# Designing a minibinder for a DUF2642 domain-containing protein

The target is a DUF2642 domain-containing protein from Bacillota.

Target sequence: MDGTAVSFNSSFDPYVYQAALTLIGDSVTVQTTHGSVRGVLINALPDHLVVESARTPFYIRIQQIVWIFPG

Starting binder sequence: SKEIIIPARMYDYKDEEEVTVGAIILGDDKKTTVLVYRVDENGNDKAFESEIDKDYSFDKIKDAVEKLIDDNSDYFPAGAADEINEKLDYIDQ

Co-folded model of the target and the binder:
């Protein structure tokens, strides 16, 4: 079985992931359930994004994203 | 290119599952593309898109989201357009 139970419980959104790949290297603002992060999107993985703000990487899980805006 | 990404998680009362409905707005030199999508718990997905003028406004984007979802209502839980457009209103502030 694929009892990997992957409760990917809304943690994987292929549309967010694919769109985020196109934004790598760009400045973005990411609104999360806990506040916003503004910086350069330096990586996107299926389960999280990495946004660098003032040389500090912020790891943002896909399920916490409310929206992403360029700039 | 300019890209706005709005995933919105909703409970689909008909199928009794959590789904993601969302919008992607992609602008380039000539046009703005509005895409709406749905992804269920099993990873099944569907998307629909249309194009609007390059000189878009948030009102035009919201109209496009509403039309795409209304035209494809079999694929979207009730309230999907409202959920997405509420978030666009926050961005527009």
């Amino acid at each position: 079985m694929d009892g990997t139970a992957v409760s990917f419980n809304s943690s994987f959104d292929p549309y967010v992931y694919q769109a985020a790949l196109t934004l790598i290297g760009d400045s973005v603002t990411v609104q999360t359930t806990h506040g916003s992060v503004r910086g350069v999107l330096i990586n996107a993985l299926p389960d999280h994004l990495v946004v660098e703000s003032a040389r500090t990487p912020f790891y943002i899980r896909i399920q916490q994203i409310v929206w992403i805006f360029p700039g | 290119s300019k890209e706005i990404i709005i995933p919105a998680r909703m409970y689909d009362y008909k199928d009794e599952e959590e789904v993601t409905v969302g919008a992607i707005i992609l602008g380039d030199d000539k046009k703005t593309t509005v895409l709406v999508y749905r992804v269920d718990e099993n990873g099944n997905d569907k998307a629909f898109e249309s194009e609007i003028d390059k000189d878009y406004s948030f009102d035009k984007i919201k109209d496009a989201v509403e039309k795409l979802i209304d035209d494809n209502s079999d694929y979207f839980p009730a309230g999907a357009a409202d959920e997405i457009n509420e978030k666009l209103d926050y961005i527009d502030q």

All structures and binding effects described here come from computer modelling rather than measurement.

## Ile91Tyr

The binder's Ile91, in its second helix, rests against the target's Trp67 and Phe69. If we introduce tyrosine, should we expect the binder to improve?

No, expect a decline. The model cannot place this design on the target with confidence. A rigid ring may be too bulky beside those aromatic side chains, and the starting design stays.

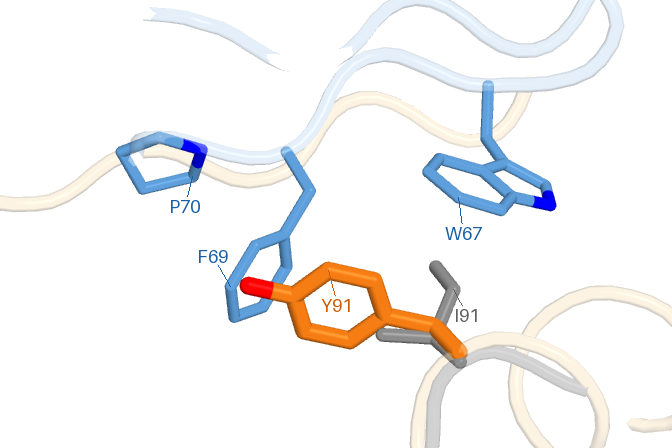
Ile91Tyr is overlaid on the earlier pose near the target's Trp67, Phe69 and Pro70, with the old side chain gray, the new one orange and target residues blue. Dashes in these pictures mark polar contacts in a single prediction; the discussion ignores those that don't recur across predictions.

## Pro7Val

Pro7, in the binder's first strand, contacts the target's Val16 and Ile65. Could valine weaken the interaction?

Unlikely; it is predicted to strengthen it, and Pro7Val is carried forward. Valine keeps the Ile65 contact, loses Val16 and forms a backbone hydrogen bond with the target's Val66. Proline has no backbone NH to donate, so replacing it probably lets the strands pair more fully. Elsewhere, the binder's Tyr90 reaches the target's Trp67, while its Ile24 leaves the target's Tyr15.

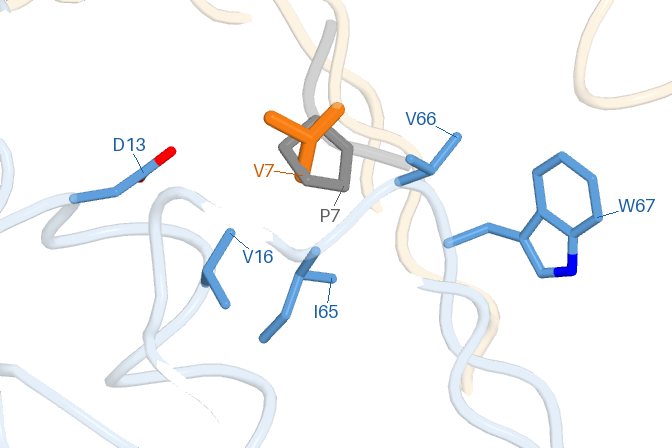
Pro7Val is shown with the target's Val16, Ile65 and Val66.

## Tyr37Leu

Tyr37, in the binder's third strand, hydrogen-bonds to the target's Asp13 and lies against both Asp13 and Tyr15. Should we worry that leucine might wreck binding?

Yes, binding is predicted to worsen greatly, so Tyr37 stays. No reliable binding arrangement emerges. Leucine lacks both the hydroxyl and the flat ring, and either loss could matter.

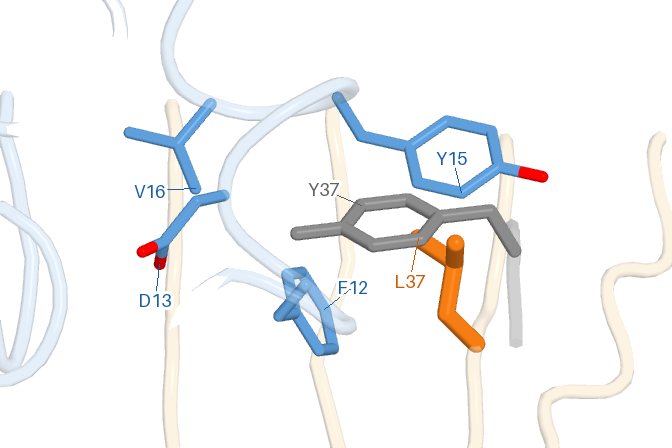
Tyr37Leu is shown with the target's Asp13 and Tyr15.

## Asp45Ile

The binder's Asp45, in the fourth strand, sits against the target's Tyr15 and hydrogen-bonds to it. Should we expect isoleucine to improve the design?

No, expect a steep decline, and the replacement is dropped. The model is unsure where this design binds. Isoleucine's side chain cannot accept a hydrogen bond, which suggests that Tyr15 needs a polar partner here.

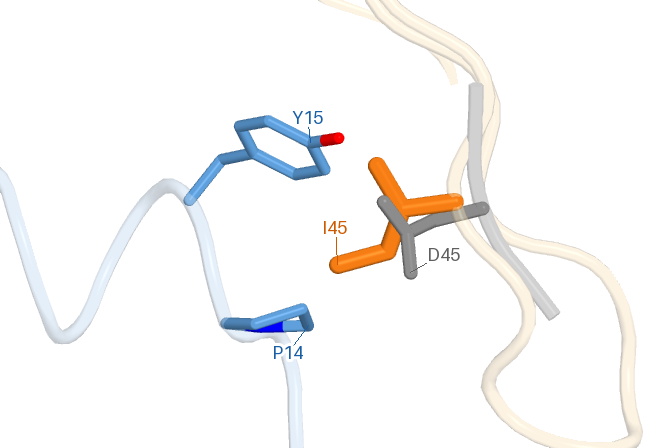
Asp45Ile is overlaid on the earlier pose near the target's Pro14 and Tyr15.

## Thr20Ile

Thr20, in the binder's second strand, only grazes the target's Asp13. Could isoleucine weaken the interaction?

Unlikely; predicted binding stays similar, and Thr20 remains. Isoleucine makes fuller contact with Asp13, but a hydrocarbon side chain probably gains little from a charged neighbour.

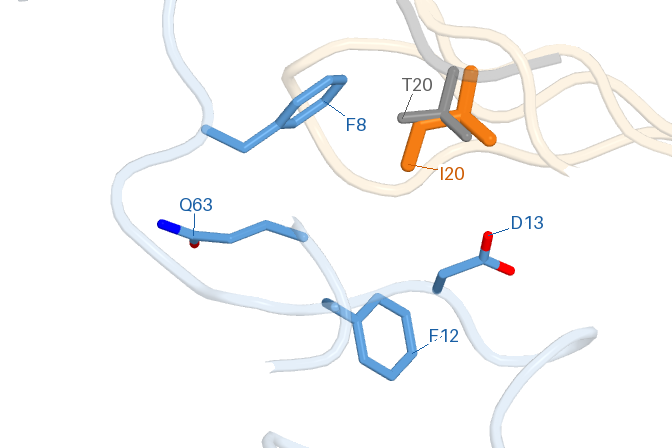
Thr20Ile is shown with the target's Phe12 and Asp13.

## Glu18Phe

Glu18, also in the binder's second strand, has no lasting contact with the target. Is phenylalanine here cause for concern?

No, it seems to leave modelled binding alone, and it is not kept. The ring meets the target's Phe8, but this peripheral contact apparently adds little.

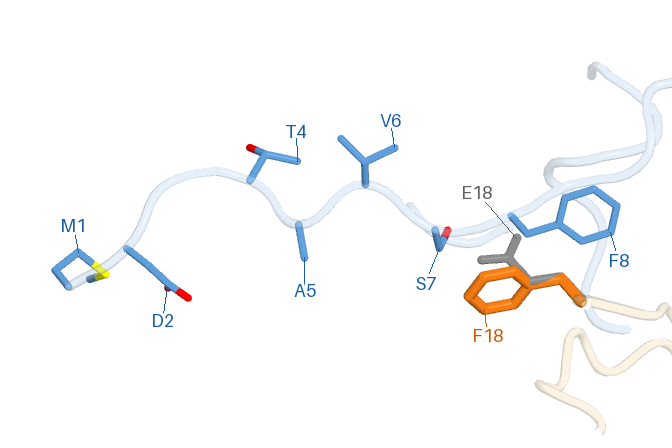
Glu18Phe is shown with the target's Val6, Ser7 and Phe8.

## Glu41Asp

The binder's Glu41 lies in a loop and does not consistently touch the target. If we shorten it to aspartate, should we expect an improvement?

No, expect no meaningful change. Aspartate keeps the charge and likewise finds no stable partner on the target. Glu41 stays.

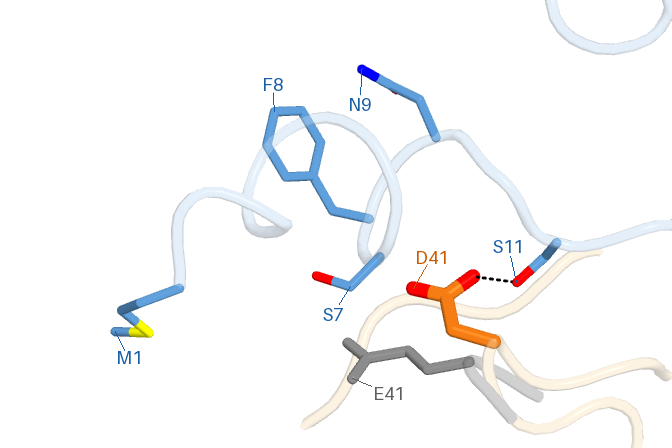
Glu41Asp is shown with the target's Phe8, Asn9 and Ser11.

## Val19Ile

Val19, in the binder's second strand, makes no persistent target contact. Could isoleucine weaken binding?

Unlikely; the prediction is much the same, and Val19 is retained. Both residues suit a strand, and the extra carbon does not bring this one into the interface.

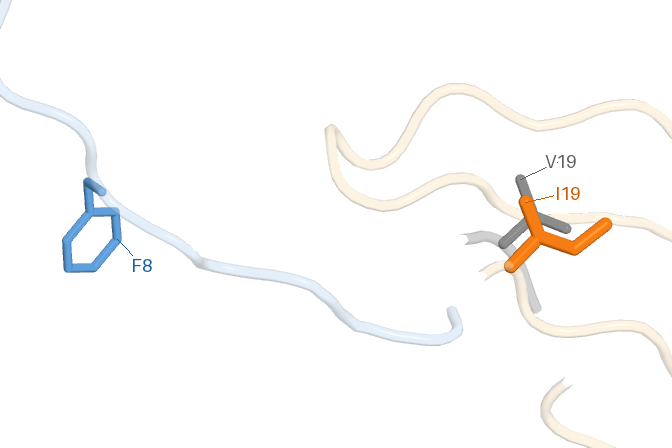
Val19Ile is shown with the target's Phe8.

## Glu3Ala

Glu3, in the binder's first strand, touches the target's Ala19 and Leu23 and hydrogen-bonds to Thr22. Should we worry that alanine might wreck binding?

No, it is predicted to enhance binding greatly, and Glu3Ala joins Pro7Val in the best design so far. Alanine retains only the Leu23 contact, but the binder's Ile5 now reaches the target's Ala20, and its Ile24 returns to the target's Tyr15. A long, charged side chain on this largely hydrophobic helix face may have cost more than its hydrogen bond repaid. Removing it may let the surfaces settle closer together.

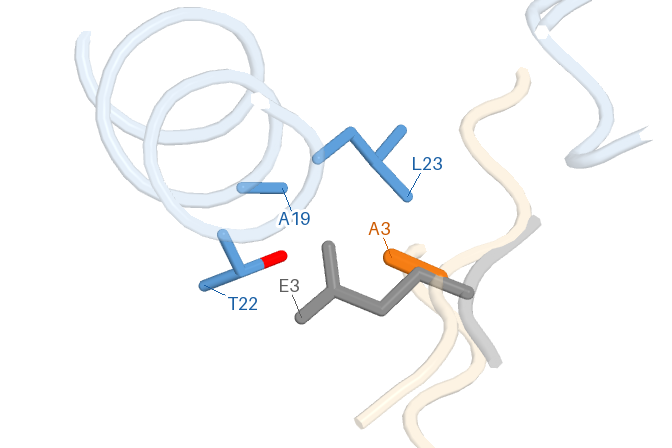
Glu3Ala is shown with the target's Ala19, Thr22 and Leu23.

## Ile91Leu

The binder's Ile91 still lies against the target's Trp67 and Phe69. Should we expect leucine to do better?

No, expect no meaningful change, so Ile91 stays. Leucine contacts both rings, though the binder's Ile5 loses the target's Ala20. With the same size and similar hydrophobicity, leucine seems an equivalent fit.

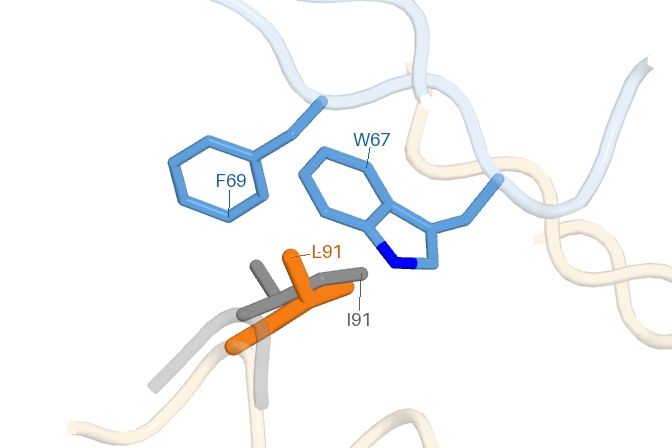
Ile91Leu is shown with the target's Trp67 and Phe69.

## Ile91Val

Could replacing the binder's Ile91 with valine, beside the target's Trp67 and Phe69, weaken the interaction?

Yes, the model predicts weaker binding, and valine is not adopted. It touches the same residues, so the contacts alone do not explain the decline. Being shorter, it may cover the rings less well. Together with tyrosine and leucine, it points to a preference for a medium-sized aliphatic side chain.

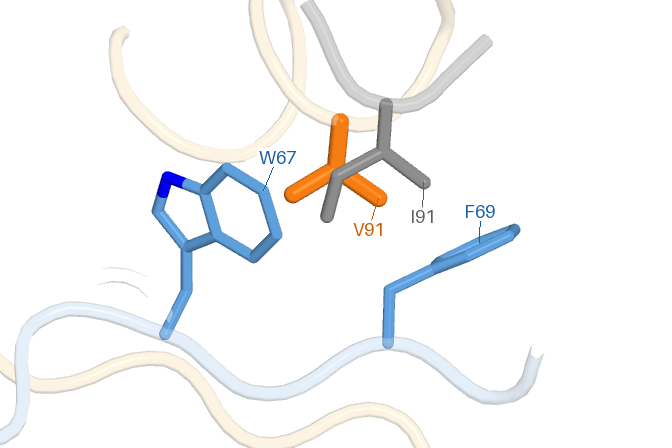
Ile91Val is shown with the target's Trp67 and Phe69.

## Leu26Gln

Leu26, in the binder's second strand, just brushes the target's Thr22. Might glutamine put binding at risk?

No, it is predicted to enhance binding, and Leu26Gln is added to the best design so far. Glutamine hydrogen-bonds to Thr22, while the binder's Ile5 loses the target's Ala20. The amide probably suits threonine's hydroxyl better than leucine does, supplying an uncharged partner in place of the one removed by Glu3Ala.

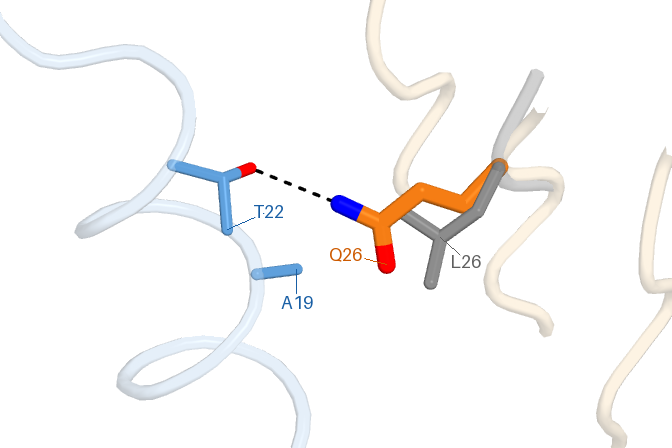
Leu26Gln is shown with the target's Ala19 and Thr22.

## Val7Met

The binder's Val7 contacts the target's Ile65 and pairs with the backbone of Val66. If we introduce methionine, should we expect an improvement?

No, expect a decline, so Val7 stays. Methionine keeps both interactions and adds the target's Val16, but the binder's Gln26 loses its hydrogen bond to the target's Thr22. The longer, unbranched side chain may support the strand less well or nudge the binder out of position.

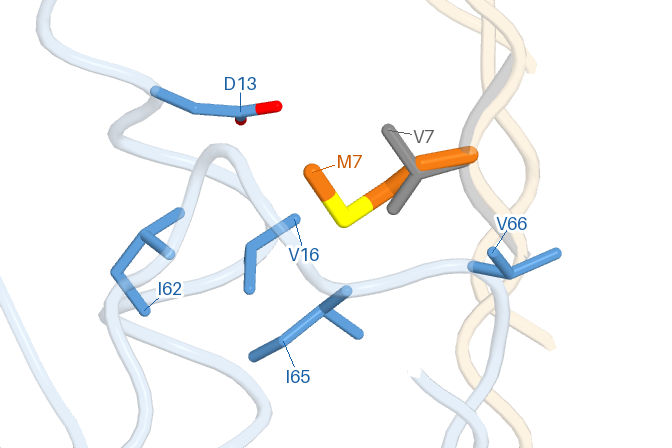
Val7Met is shown with the target's Val16, Ile65 and Val66.

## Val7Phe

Could phenylalanine in place of the binder's Val7, next to the target's Ile65 and Val66, weaken the interaction?

Yes, predicted binding is far weaker, and the replacement is discarded. The model finds no convincing placement for the binder. The ring is probably too large to fit while the backbones remain paired.

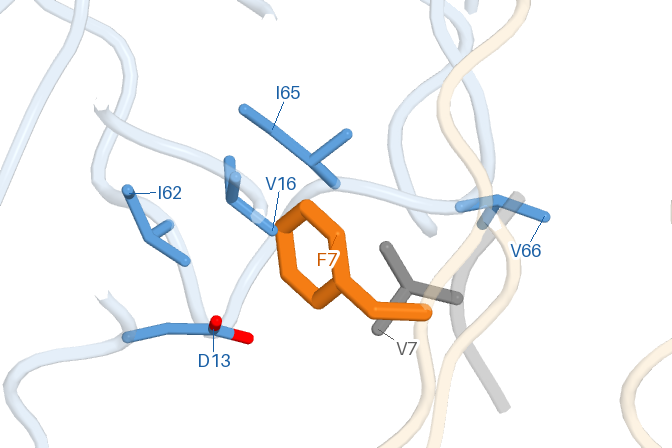
Val7Phe is shown with the target's Val16, Ile65 and Val66.

## Ala47Val

Ala47, in the binder's fourth strand, sits against the target's Tyr15. Should we worry about valine here?

Yes, binding is predicted to worsen, and Ala47 remains. Valine still touches Tyr15, and the binder's Lys87 gains a contact with the target's Trp67, so lost contacts are not the explanation. The added methyl groups may crowd the tyrosine.

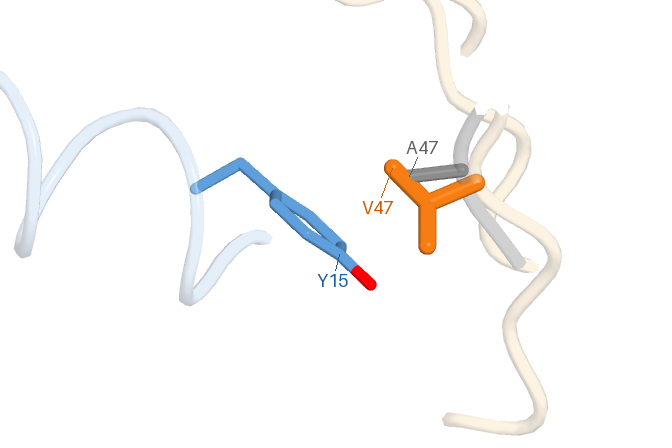
Ala47Val is shown with the target's Tyr15.

## Val7Ile

The binder's Val7 still meets the target's Ile65 and bonds to the Val66 backbone. Should we expect isoleucine to improve on it?

No, expect no meaningful change, and Val7 is kept. Isoleucine preserves these interactions and also reaches the target's Val16. Like valine, it is compact and branches next to the backbone, which may explain why it is tolerated where methionine and phenylalanine are not.

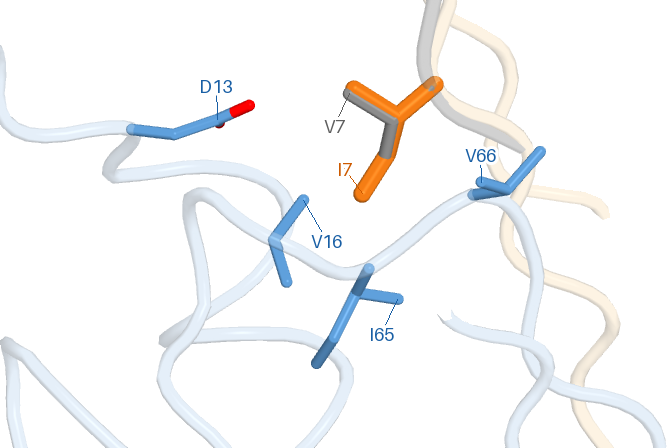
Val7Ile is shown with the target's Val16, Ile65 and Val66.

## Tyr37Lys

The binder's Tyr37 lies against the target's Asp13 and Tyr15, with a hydrogen bond to Asp13. Could lysine weaken the interaction?

Yes, it is predicted to weaken it severely, so Tyr37 stays. Instead of forming a salt bridge with Asp13, lysine contacts the target's Phe12 and Tyr15 and hydrogen-bonds to Tyr15. The binder's Val7 and Thr20 also reach Phe12, and Val7 leans on the target's Val66. Meanwhile, the binder's Val39 and Asp45 lose their packing against Tyr15, and its Arg9 no longer rests on the target's Gln63. Since leucine also fares badly, the site probably depends on tyrosine's rigid ring, its hydroxyl or both.

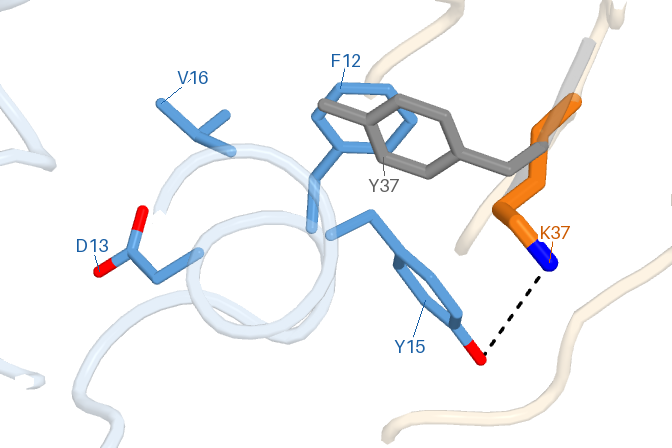
Tyr37Lys is shown with the target's Phe12, Asp13 and Tyr15.

## Lys46Phe

Lys46, in the binder's fourth strand, makes only glancing contact with the target's Tyr15. Is there reason to fear that phenylalanine will harm binding?

No, predicted binding is essentially unaffected, and Lys46 stays. The ring also just skims Tyr15. Neighbouring side chains on a strand alternate sides, so this one probably points away while Asp45 and Ala47 face the tyrosine.

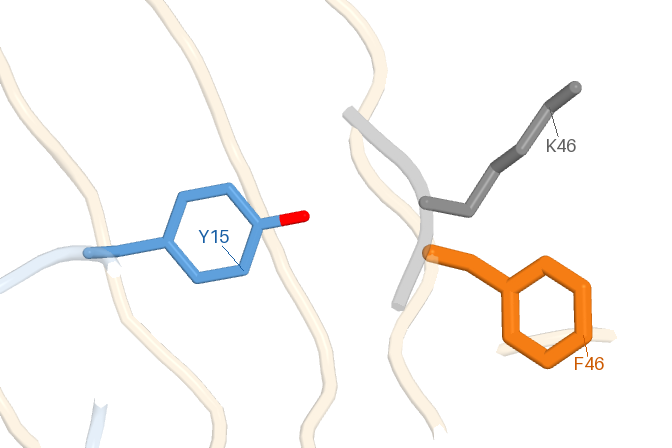
Lys46Phe is shown with the target's Tyr15.

## Lys46Arg

If we replace the binder's Lys46, at the fringe of the target's Tyr15, with arginine, should we expect an improvement?

No, expect no meaningful change, and arginine is not kept. It preserves the positive charge and the marginal contact, consistent with a position that contributes little.

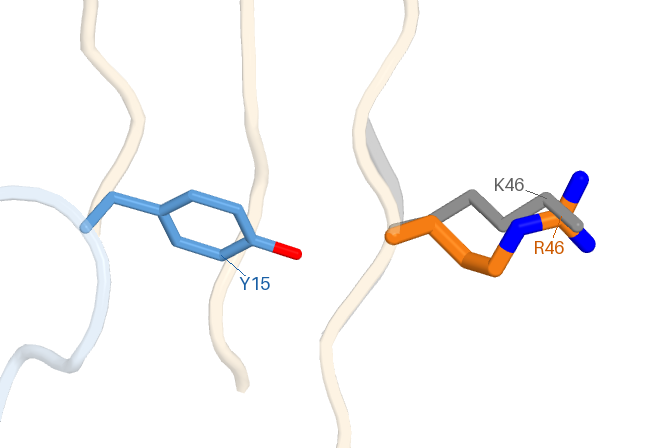
Lys46Arg is shown with the target's Tyr15.

## The resulting design

The best design overall carries Glu3Ala, Pro7Val and Leu26Gln. It is predicted to bind far better than the starting design, and its interface is modelled with confidence.

Final binder sequence: SKAIIIVARMYDYKDEEEVTVGAIIQGDDKKTTVLVYRVDENGNDKAFESEIDKDYSFDKIKDAVEKLIDDNSDYFPAGAADEINEKLDYIDQ

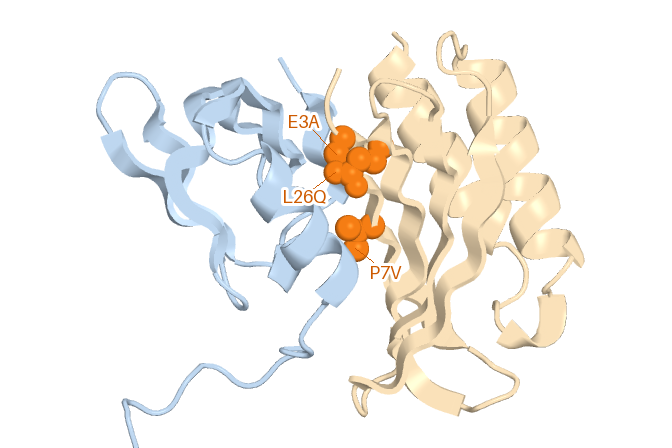
The final complex shows the target in pale blue, the binder in pale orange and the side chains that differ from the start as orange spheres.

## What this target wants from a binder

The predictions favor a binder strand paired with the target's strand, with backbone hydrogen bonds from the binder's Ile5 to the target's Ile68 and from Val7 to the target's Val66. Position 7 does best with valine or isoleucine; proline, methionine and especially phenylalanine do worse. The binder's Ile4 covers the target's Phe69, its Lys87 touches Val66, and its Arg9 bonds to the backbone of Ile62, Gln63 and Ile65. Ile4, Ile5, Arg9 and Lys87 were not varied, so their importance is inferred from contacts alone.

Around the target's Tyr15, the predictions favor tyrosine at binder position 37, bonded to the target's Asp13, along with aspartate at 45 and a small alanine at 47. Leucine or lysine at 37, isoleucine at 45 and valine at 47 are best avoided. The binder's Ile24, Leu35 and Val39 complete this hydrophobic enclosure.

Against the target's Leu23, alanine at binder position 3 is strongly favored over glutamate, while the target's Thr22 is better served by glutamine than leucine at 26. Beside the target's Trp67 and Phe69, binder position 91 favors isoleucine or leucine over the smaller valine or bulkier tyrosine. The replacements tried at binder positions 18, 19, 20, 41 and 46 make little predicted difference, and across the interface, an added contact is no guarantee of better modelled binding.